Student: How can an antibody grip a mostly helical surface where nonpolar side chains lie among glutamines and charged residues? The target is the transcriptional regulator MraZ from Burkholderiales.

Target sequence: MFQGTSVLAMDAKGRTAVPTRFRETLAQQCGGQLTLVKSPEGCLKLYPQPIWLELRARLLALPQDAAAWRRFLLGSAQDVELDSAGRFLIAPELRSFAKLQRDLKFMGVGSHFELWDAQVHADHEAATMASAMPASIAELNF

Starting antibody Fv: VH: QVQLVQSGAEVKKPGASVKVSCKAFGYKIEDLVIHWVRQAPGQGLEWVGWIDSFTGKTNYAQKFQGRVTMTRDTSISTAYMELSRLRSDDTAVYYCARMPLLGPLEGIWGQGTMVTVSS VL: DIQMTQSPSSVSASVGDRVTIACRASESIYGYLNWYQQRPGKAPQLLIYAASNLQSGVPSRFSGSGSGTDFTLTINSLQPEDFATYYCQQAFNFPLTFGGGTKLEIK

Co-folded model of the target and the binder:
């Protein structure tokens, strides 16, 4: 459903825009209502809000021993609404967590998106390329 | 076991309001998004709206905007749908339900509440 | 709004038959499709979510396929309890919308 990477800029106020190719789908799917959540990988995840609510229900149903991770994920969640130009504000604490500077990578990853600092993402990819390739990937003969 | 149990049948006159309840058992209502769907006699299914019971946020089909109000009372694990200015074409069975969008979510429906609007 | 068109509107079949029900969306809903069974006088029951995933407790003779705009529900080796009305429903955008239903009747 959503796929591909776009290079974006964040403005001085902490706003960026959803790439134009996704905006009509998001208007229909969620009326421009989305939720930002921290990712343990050091990026932000951006969910169409109905998809986030479904994930939140599963998080809330987890047993007590998941409480710390439930707090991390749920406590970081911030609702955003796209403006007429497809822009949304990223809260300062989320920008700090993901180490966001001006240049961003915006990626469709199926039902939702990932938002990375461009340099952090480059370093993450370099680390992936330096690691051993899992056999399951190697068998696809890329 | 999660169950959704609805209030009993209602007979109303045109212009009145009806409030249907939906009580959750085996799950806290605040952990649920509750959808409301209706079915006129001999007809198909029509989505009315949903309420996120955690936040109280709602989303209504345009057809019902201004006439429907969805609420919840977390202290008794119950969601409500109120439909005002009833017309004869509002006669239907009204269901509350959990409905998946994409992920694995158990789809559970209440037994339905018949609302009859007649003069 | 996304219109969901089911065909056929009714079908007569015998126990043991294979039945296929079609559902078409007016625009792409990707894999956001649910199938429901409704027996007379009962609430709908979820059979399949996300186009092809069986809900827990649904017999394996039911299967769903498709993506984008064209979807099918297949019942292999029809059983007496399968005579009911079947609805598709898109879960991609709001308002959520249902197909008109397919009534499956005993021949």
């Amino acid at each position: 459903m959503f796929q591909g990477t776009s290079v974006l800029a964040m403005d001085a106020k902490g706003r960026t825009a959803v790439p134009t190719r996704f905006r009509e789908t998001l208007a229909q799917q969620c009326g421009g209502q989305l939720t930002l959540v921290k990712s343990p990988e050091g990026c932000l995840k951006l969910y169409p809000q109905p998809i986030w609510l479904e994930l939140r229900a599963r998080l809330l149903a987890l047993p007590q021993d998941a409480a710390a991770w439930r707090r991390f994920l749920l406590g970081s969640a911030q609702d955003v609404e796209l403006d007429s130009a497809g822009r949304f504000l990223i809260a300062p604490e989320l920008r700090s967590f993901a180490k966001l500077q001006r240049d961003l990578k915006f990626m469709g990853v199926g039902s939702h998106f990932e938002l990375w600092d461009a340099q952090v993402h480059a370093d993450h990819e370099a680390a992936t390329m330096a690691s051993a390739m899992p056999a399951s990937i190697a068998e696809l003969n890329f | 076991q999660v169950q959704l149990v609805q209030s009993g049948a209602e007979v109303k006159k045109p212009g009145a309001s009806v409030k249907v309840s939906c009580k959750a058992f085996g799950y806290k209502i605040e952990d649920l998004v509750i959808h409301w769907v209706r079915q006129a006699p001999g007809q198909g299914l029509e989505w009315v709206g949903w309420i996120d019971s955690f936040t109280g946020k709602t989303n209504y089909a345009q057809k019902f905007q201004g006439r429907v109000t969805m609420t919840r009372d977390t202290s008794i694990s119950t969601a409500y749908m109120e439909l005002s200015r009833l017309r004869s074409d509002d006669t239907a069975v009204y269901y509350c339900a959990r409905m998946p969008l994409l992920g694995p979510l158990e789809g559970i429906w209440g037994q339905g509440t018949m609302v009859t609007v007649s003069s | 709004d996304i219109q969901m068109t089911q065909s056929p509107s009714s079908v007569s079949a015998s126990v043991g038959d294979r039945v296929t029900i079609a559902c078409r969306a007016s625009e792409s809903i990707y894999g956001y499709l649910n199938w429901y069974q409704q027996r007379p006088g009962k609430a709908p029951q979820l059979l399949i979510y996300a186009a092809s995933n069986l809900q827990s407790g649904v017999p394996s003779r039911f299967s769903g396929s498709g993506s984008g705009t064209d979807f099918t529900l297949t019942i292999n080796s029809l059983q007496p309890e399968d005579f009911a009305t079947y609805y598709c429903q898109q879960a991609f955008n709001f308002p959520l919308t249902f197909g008109g239903g397919t009534k499956l009747e005993i021949k």

Tutor: It has to cover the nonpolar patches without leaving buried polar groups unpaired. All the structures and binding effects here are computed, not measured. Numbering is sequential along each chain, and each design is compared with the working design, the best so far.

Student: What does heavy L101V do in CDR-H3?

Tutor: The leucine lies against target P50 and I51, and its backbone hydrogen-bonds to target E54. Valine is predicted to be very helpful, and this becomes the working design. It keeps the bond and touches target P50 and E54, while heavy L102 takes over target I51 and the heavy G103 backbone bonds to target R58. Heavy D52 loses contact with target L53. The shorter side chain probably lets the loop settle more snugly.

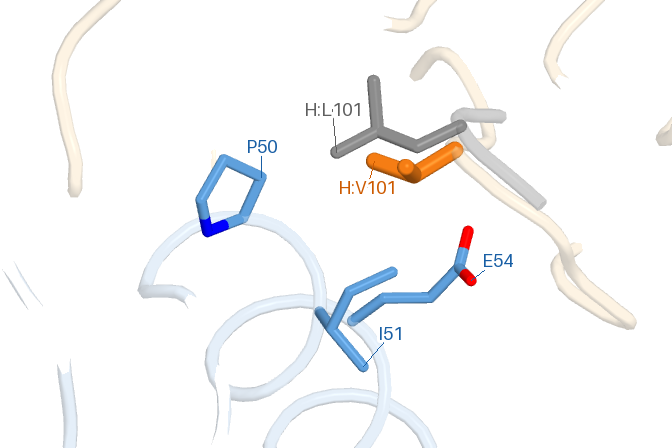
Heavy L101V is shown with the old side chain in gray, the new one in orange, and target P50, I51 and E54 in blue. Here and below, any dashes link polar atoms that lie close in one sampled model; only those that persist from model to model count as bonds in the text.

Student: What about light Q55E in CDR-L2?

Tutor: The glutamine has no lasting contact with MraZ. The substitution is predicted to be harmless but no improvement, so the working design stands. Glutamate finds no partner either, though light Y30 now touches target T25. The position seems too remote for its charge to matter.

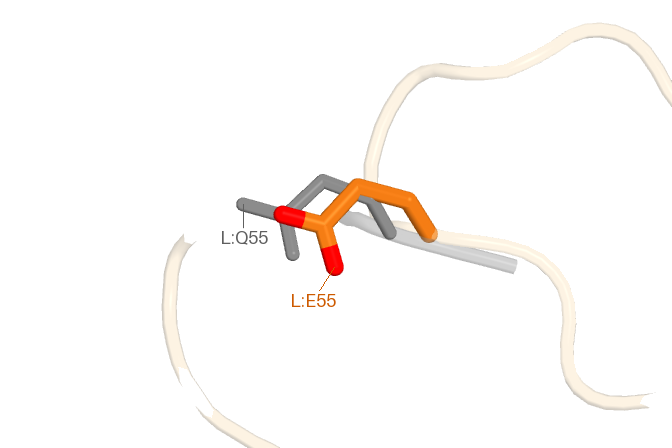
Light Q55E is shown with no target residue near enough to draw.

Student: And heavy D52E in CDR-H2?

Tutor: The aspartate forms a salt bridge with target R56. Lengthening it is predicted to be very harmful, so it stays. The variant has no reliable modelled placement from which to read contacts. Since the charge is unchanged, the bridge probably depends on reach and geometry.

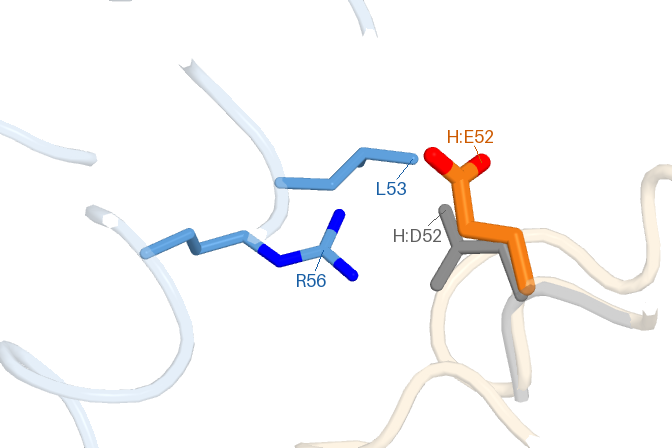
Heavy D52E is overlaid on the working design's pose, beside target L53 and R56.

Student: How does heavy G103Q fare?

Tutor: This CDR-H3 glycine hydrogen-bonds through its backbone to target E54 and R58. Glutamine is predicted to be harmful and is not kept. It touches and bonds to both residues, but heavy V33 loses target L53 and heavy V101 loses target P50. Making room for a side chain may cost more in nonpolar packing than it returns.

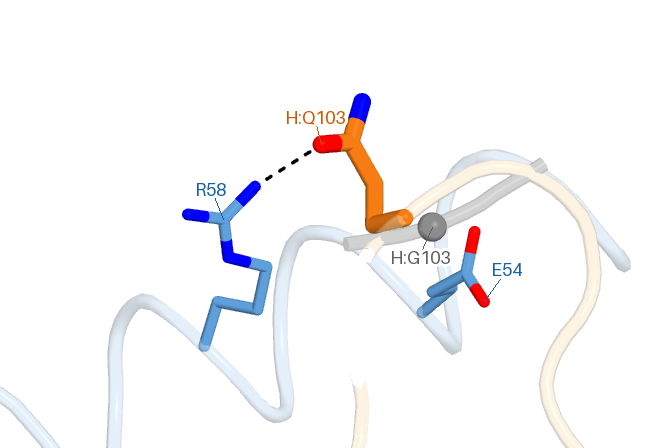
Heavy G103Q appears with target E54 and R58.

Student: What happens next door, with heavy L102I?

Tutor: The leucine rests on target I51, with a backbone bond to target E54. Its isomer is predicted to be harmless, leaving the working design as it is. Isoleucine preserves both contacts. Light Y30 and N93 gain hydrogen bonds to target T25 and Q28 respectively, while light Y32 loses its bond to target Q29. Either branching pattern apparently fits.

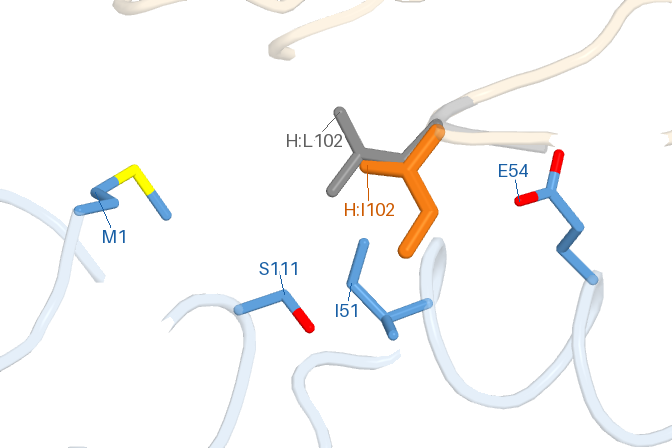
Heavy L102I is shown among target M1, I51, E54 and S111.

Student: What comes of heavy P104R?

Tutor: This CDR-H3 proline sits against target R58. Arginine is predicted to be very harmful and is dropped. No dependable bound arrangement emerges. Repulsion from target R58 could contribute, as could losing the ring that restrains the loop's backbone.

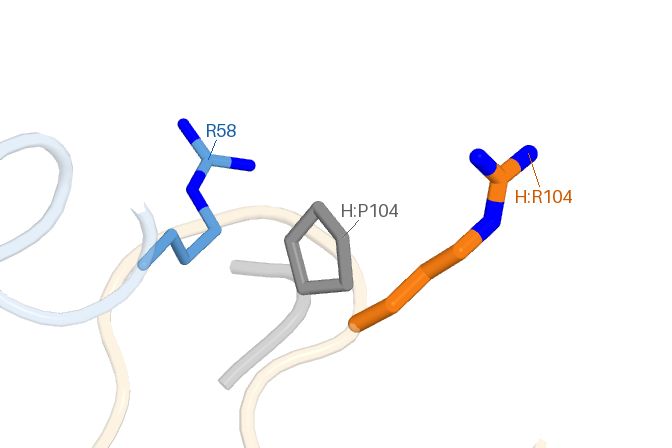
Heavy P104R is overlaid on the working design's pose, next to target R58.

Student: And the opposite charge, heavy P104E?

Tutor: It replaces the same proline against target R58. This too is predicted to be very harmful, so proline remains. Again the complex cannot be modelled with confidence. With both charges faring badly, the loss of proline's shape and stiffness is a likelier cause than repulsion alone.

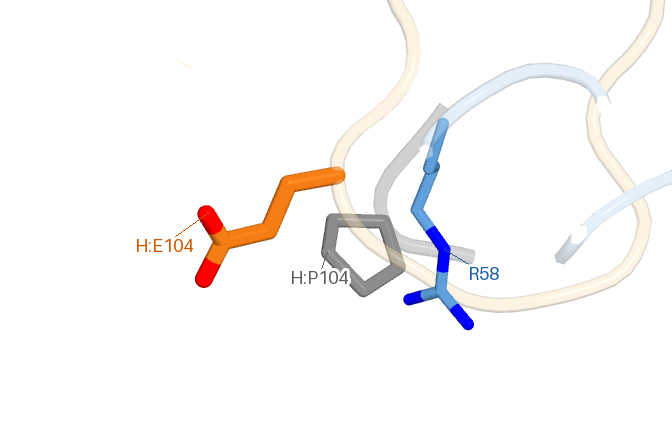
Heavy P104E is superimposed on the working design's pose, with target R58.

Student: What does light F92V do in CDR-L3?

Tutor: The phenylalanine lies across target T25 and Q29. Valine is predicted to be very harmful and is not carried forward. Its contacts are uncertain because the model finds no convincing placement. Polar residues also offer carbon surface to a broad ring, and valine is probably too short to cover it.

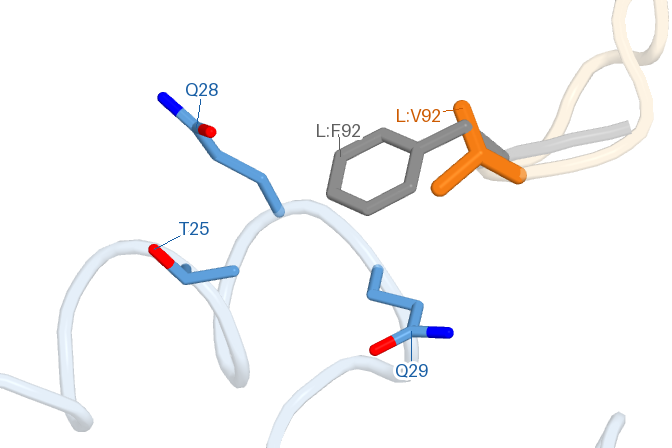
Light F92V is overlaid on the working design's pose, near target T25, Q28 and Q29.

Student: How about heavy V101R?

Tutor: The valine meets target P50 and E54 and bonds to the latter through its backbone. Arginine here is predicted to be very harmful, so valine stays. There is no trustworthy structure to inspect, but valine's advantage over both leucine and arginine suggests a tight space that suits a compact side chain, even with a target glutamate nearby.

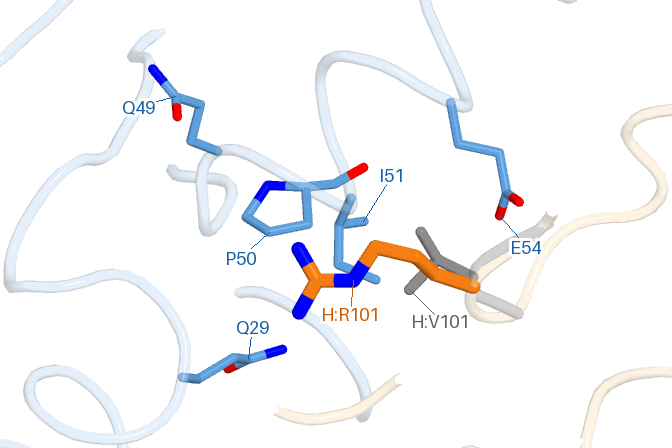
Heavy V101R is laid onto the working design's pose, among target Q29, Q49, P50, I51 and E54.

Student: And heavy K57N in CDR-H2?

Tutor: The lysine makes a salt bridge with target D79. The substitution is predicted to be very harmful and is set aside. How this variant would sit on MraZ is unresolved. Asparagine is shorter and neutral, so it plausibly lacks the reach or charge needed here.

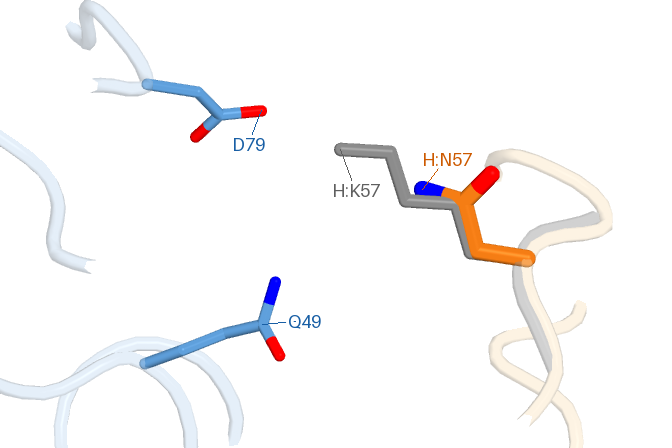
Heavy K57N is superimposed on the working design's pose, with target Q49 and D79.

Student: What about light F94Y in CDR-L3?

Tutor: The phenylalanine leans on target P50. Tyrosine is predicted to be helpful and joins heavy V101 in the working design. Its ring meets the same proline, and the hydroxyl shows no steady bond to the target, so the contacts do not explain the gain.

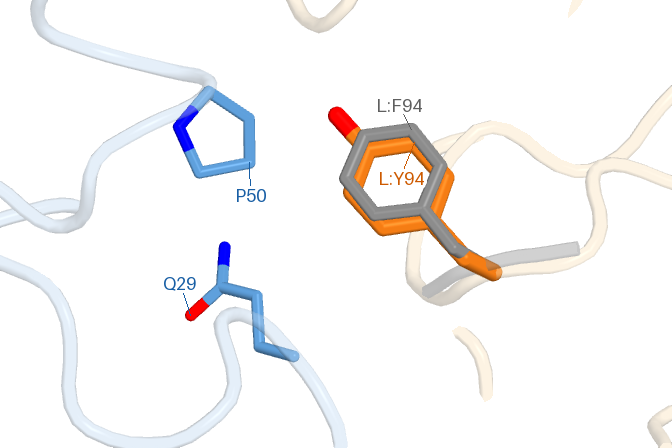
Light F94Y appears beside target Q29 and P50.

Student: How does light Y32L fare in CDR-L1?

Tutor: The tyrosine touches target M1 and I51 and hydrogen-bonds to target Q29. Leucine is predicted to be harmless, with no clear gain, so tyrosine stays. Leucine retains only target M1, and heavy V101 no longer packs against target E54. However, light Y30 reaches target T25 and light F92 reaches target Q28, which may offset the losses.

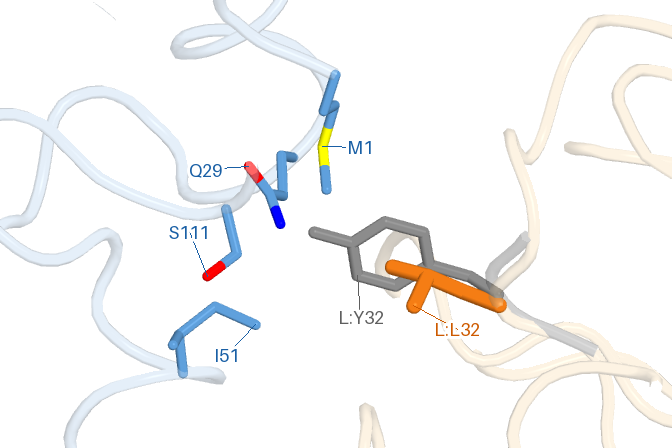
Light Y32L is shown with target M1, Q29, I51 and S111.

Student: What happens with light N93S in CDR-L3?

Tutor: The asparagine only grazes target Q28 and Q29. Changing it to serine is predicted to be helpful, and the working design takes it up. Serine nestles against target Q28 and hydrogen-bonds to its backbone. Light E27 also bonds to that glutamine, light F92 touches it, and light Y30 meets target T25. A smaller polar residue may let these loops approach more closely.

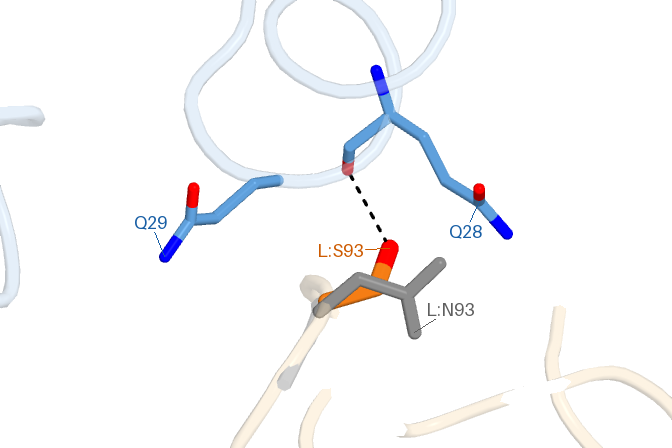
Light N93S appears with target Q28 and Q29.

Student: And heavy P104W?

Tutor: The proline still rests against target R58. Tryptophan is predicted to be harmful and is not adopted. It spreads over target E54, L55 and R58, with a backbone bond to E54, and heavy Y27 and L105 gain contacts around target A57. But heavy V101 loses its packing against target P50 and E54, and light S93 loses its bond to target Q28. The new surface may partly make up for losing proline, while its bulk unsettles the fit elsewhere.

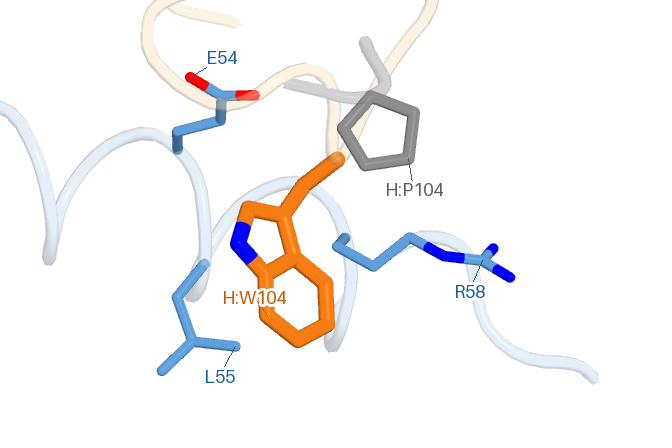
Heavy P104W is shown beside target E54, L55 and R58.

Student: Which design is best overall?

Tutor: The one carrying heavy L101V and light N93S/F94Y. Together these are predicted to be very helpful relative to the start, and the interface is modelled with confidence.

Final design: VH: QVQLVQSGAEVKKPGASVKVSCKAFGYKIEDLVIHWVRQAPGQGLEWVGWIDSFTGKTNYAQKFQGRVTMTRDTSISTAYMELSRLRSDDTAVYYCARMPVLGPLEGIWGQGTMVTVSS VL: DIQMTQSPSSVSASVGDRVTIACRASESIYGYLNWYQQRPGKAPQLLIYAASNLQSGVPSRFSGSGSGTDFTLTINSLQPEDFATYYCQQAFSYPLTFGGGTKLEIK

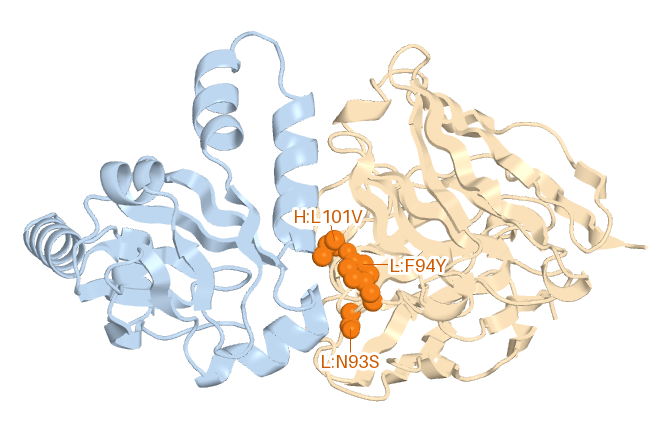
The whole final complex shows MraZ in pale blue and the antibody in pale orange, with side chains that differ from the start as orange spheres.

Student: So what does this target want from a binder?

Tutor: The predictions favor a compact CDR-H3 whose backbone bonds to target E54. That means valine at heavy 101 against target P50, leucine or isoleucine at heavy 102 against target I51, glycine at heavy 103, and proline at heavy 104 against target R58.

In CDR-H2 they favor the short acid heavy D52 facing target R56, and the long basic heavy K57, which pairs with target D79 in earlier models and target Q33 in the final one. Heavy V33, W50 and F54 cover target L53 and L60, though no substitution tests them.

On the light chain they favor a broad ring at 92 over the glutamine-rich helix, a small hydrogen-bonding residue at 93 by target Q28, and tyrosine at 94 on target P50. Light 32 and 55 tolerate the substitutions tried.

They disfavor bulk or charge at heavy 101 and 104, glutamine at heavy 103, a longer acid at heavy 52, and shortening heavy 57 or light 92. Extra local contacts are not expected to help when they cost packing elsewhere.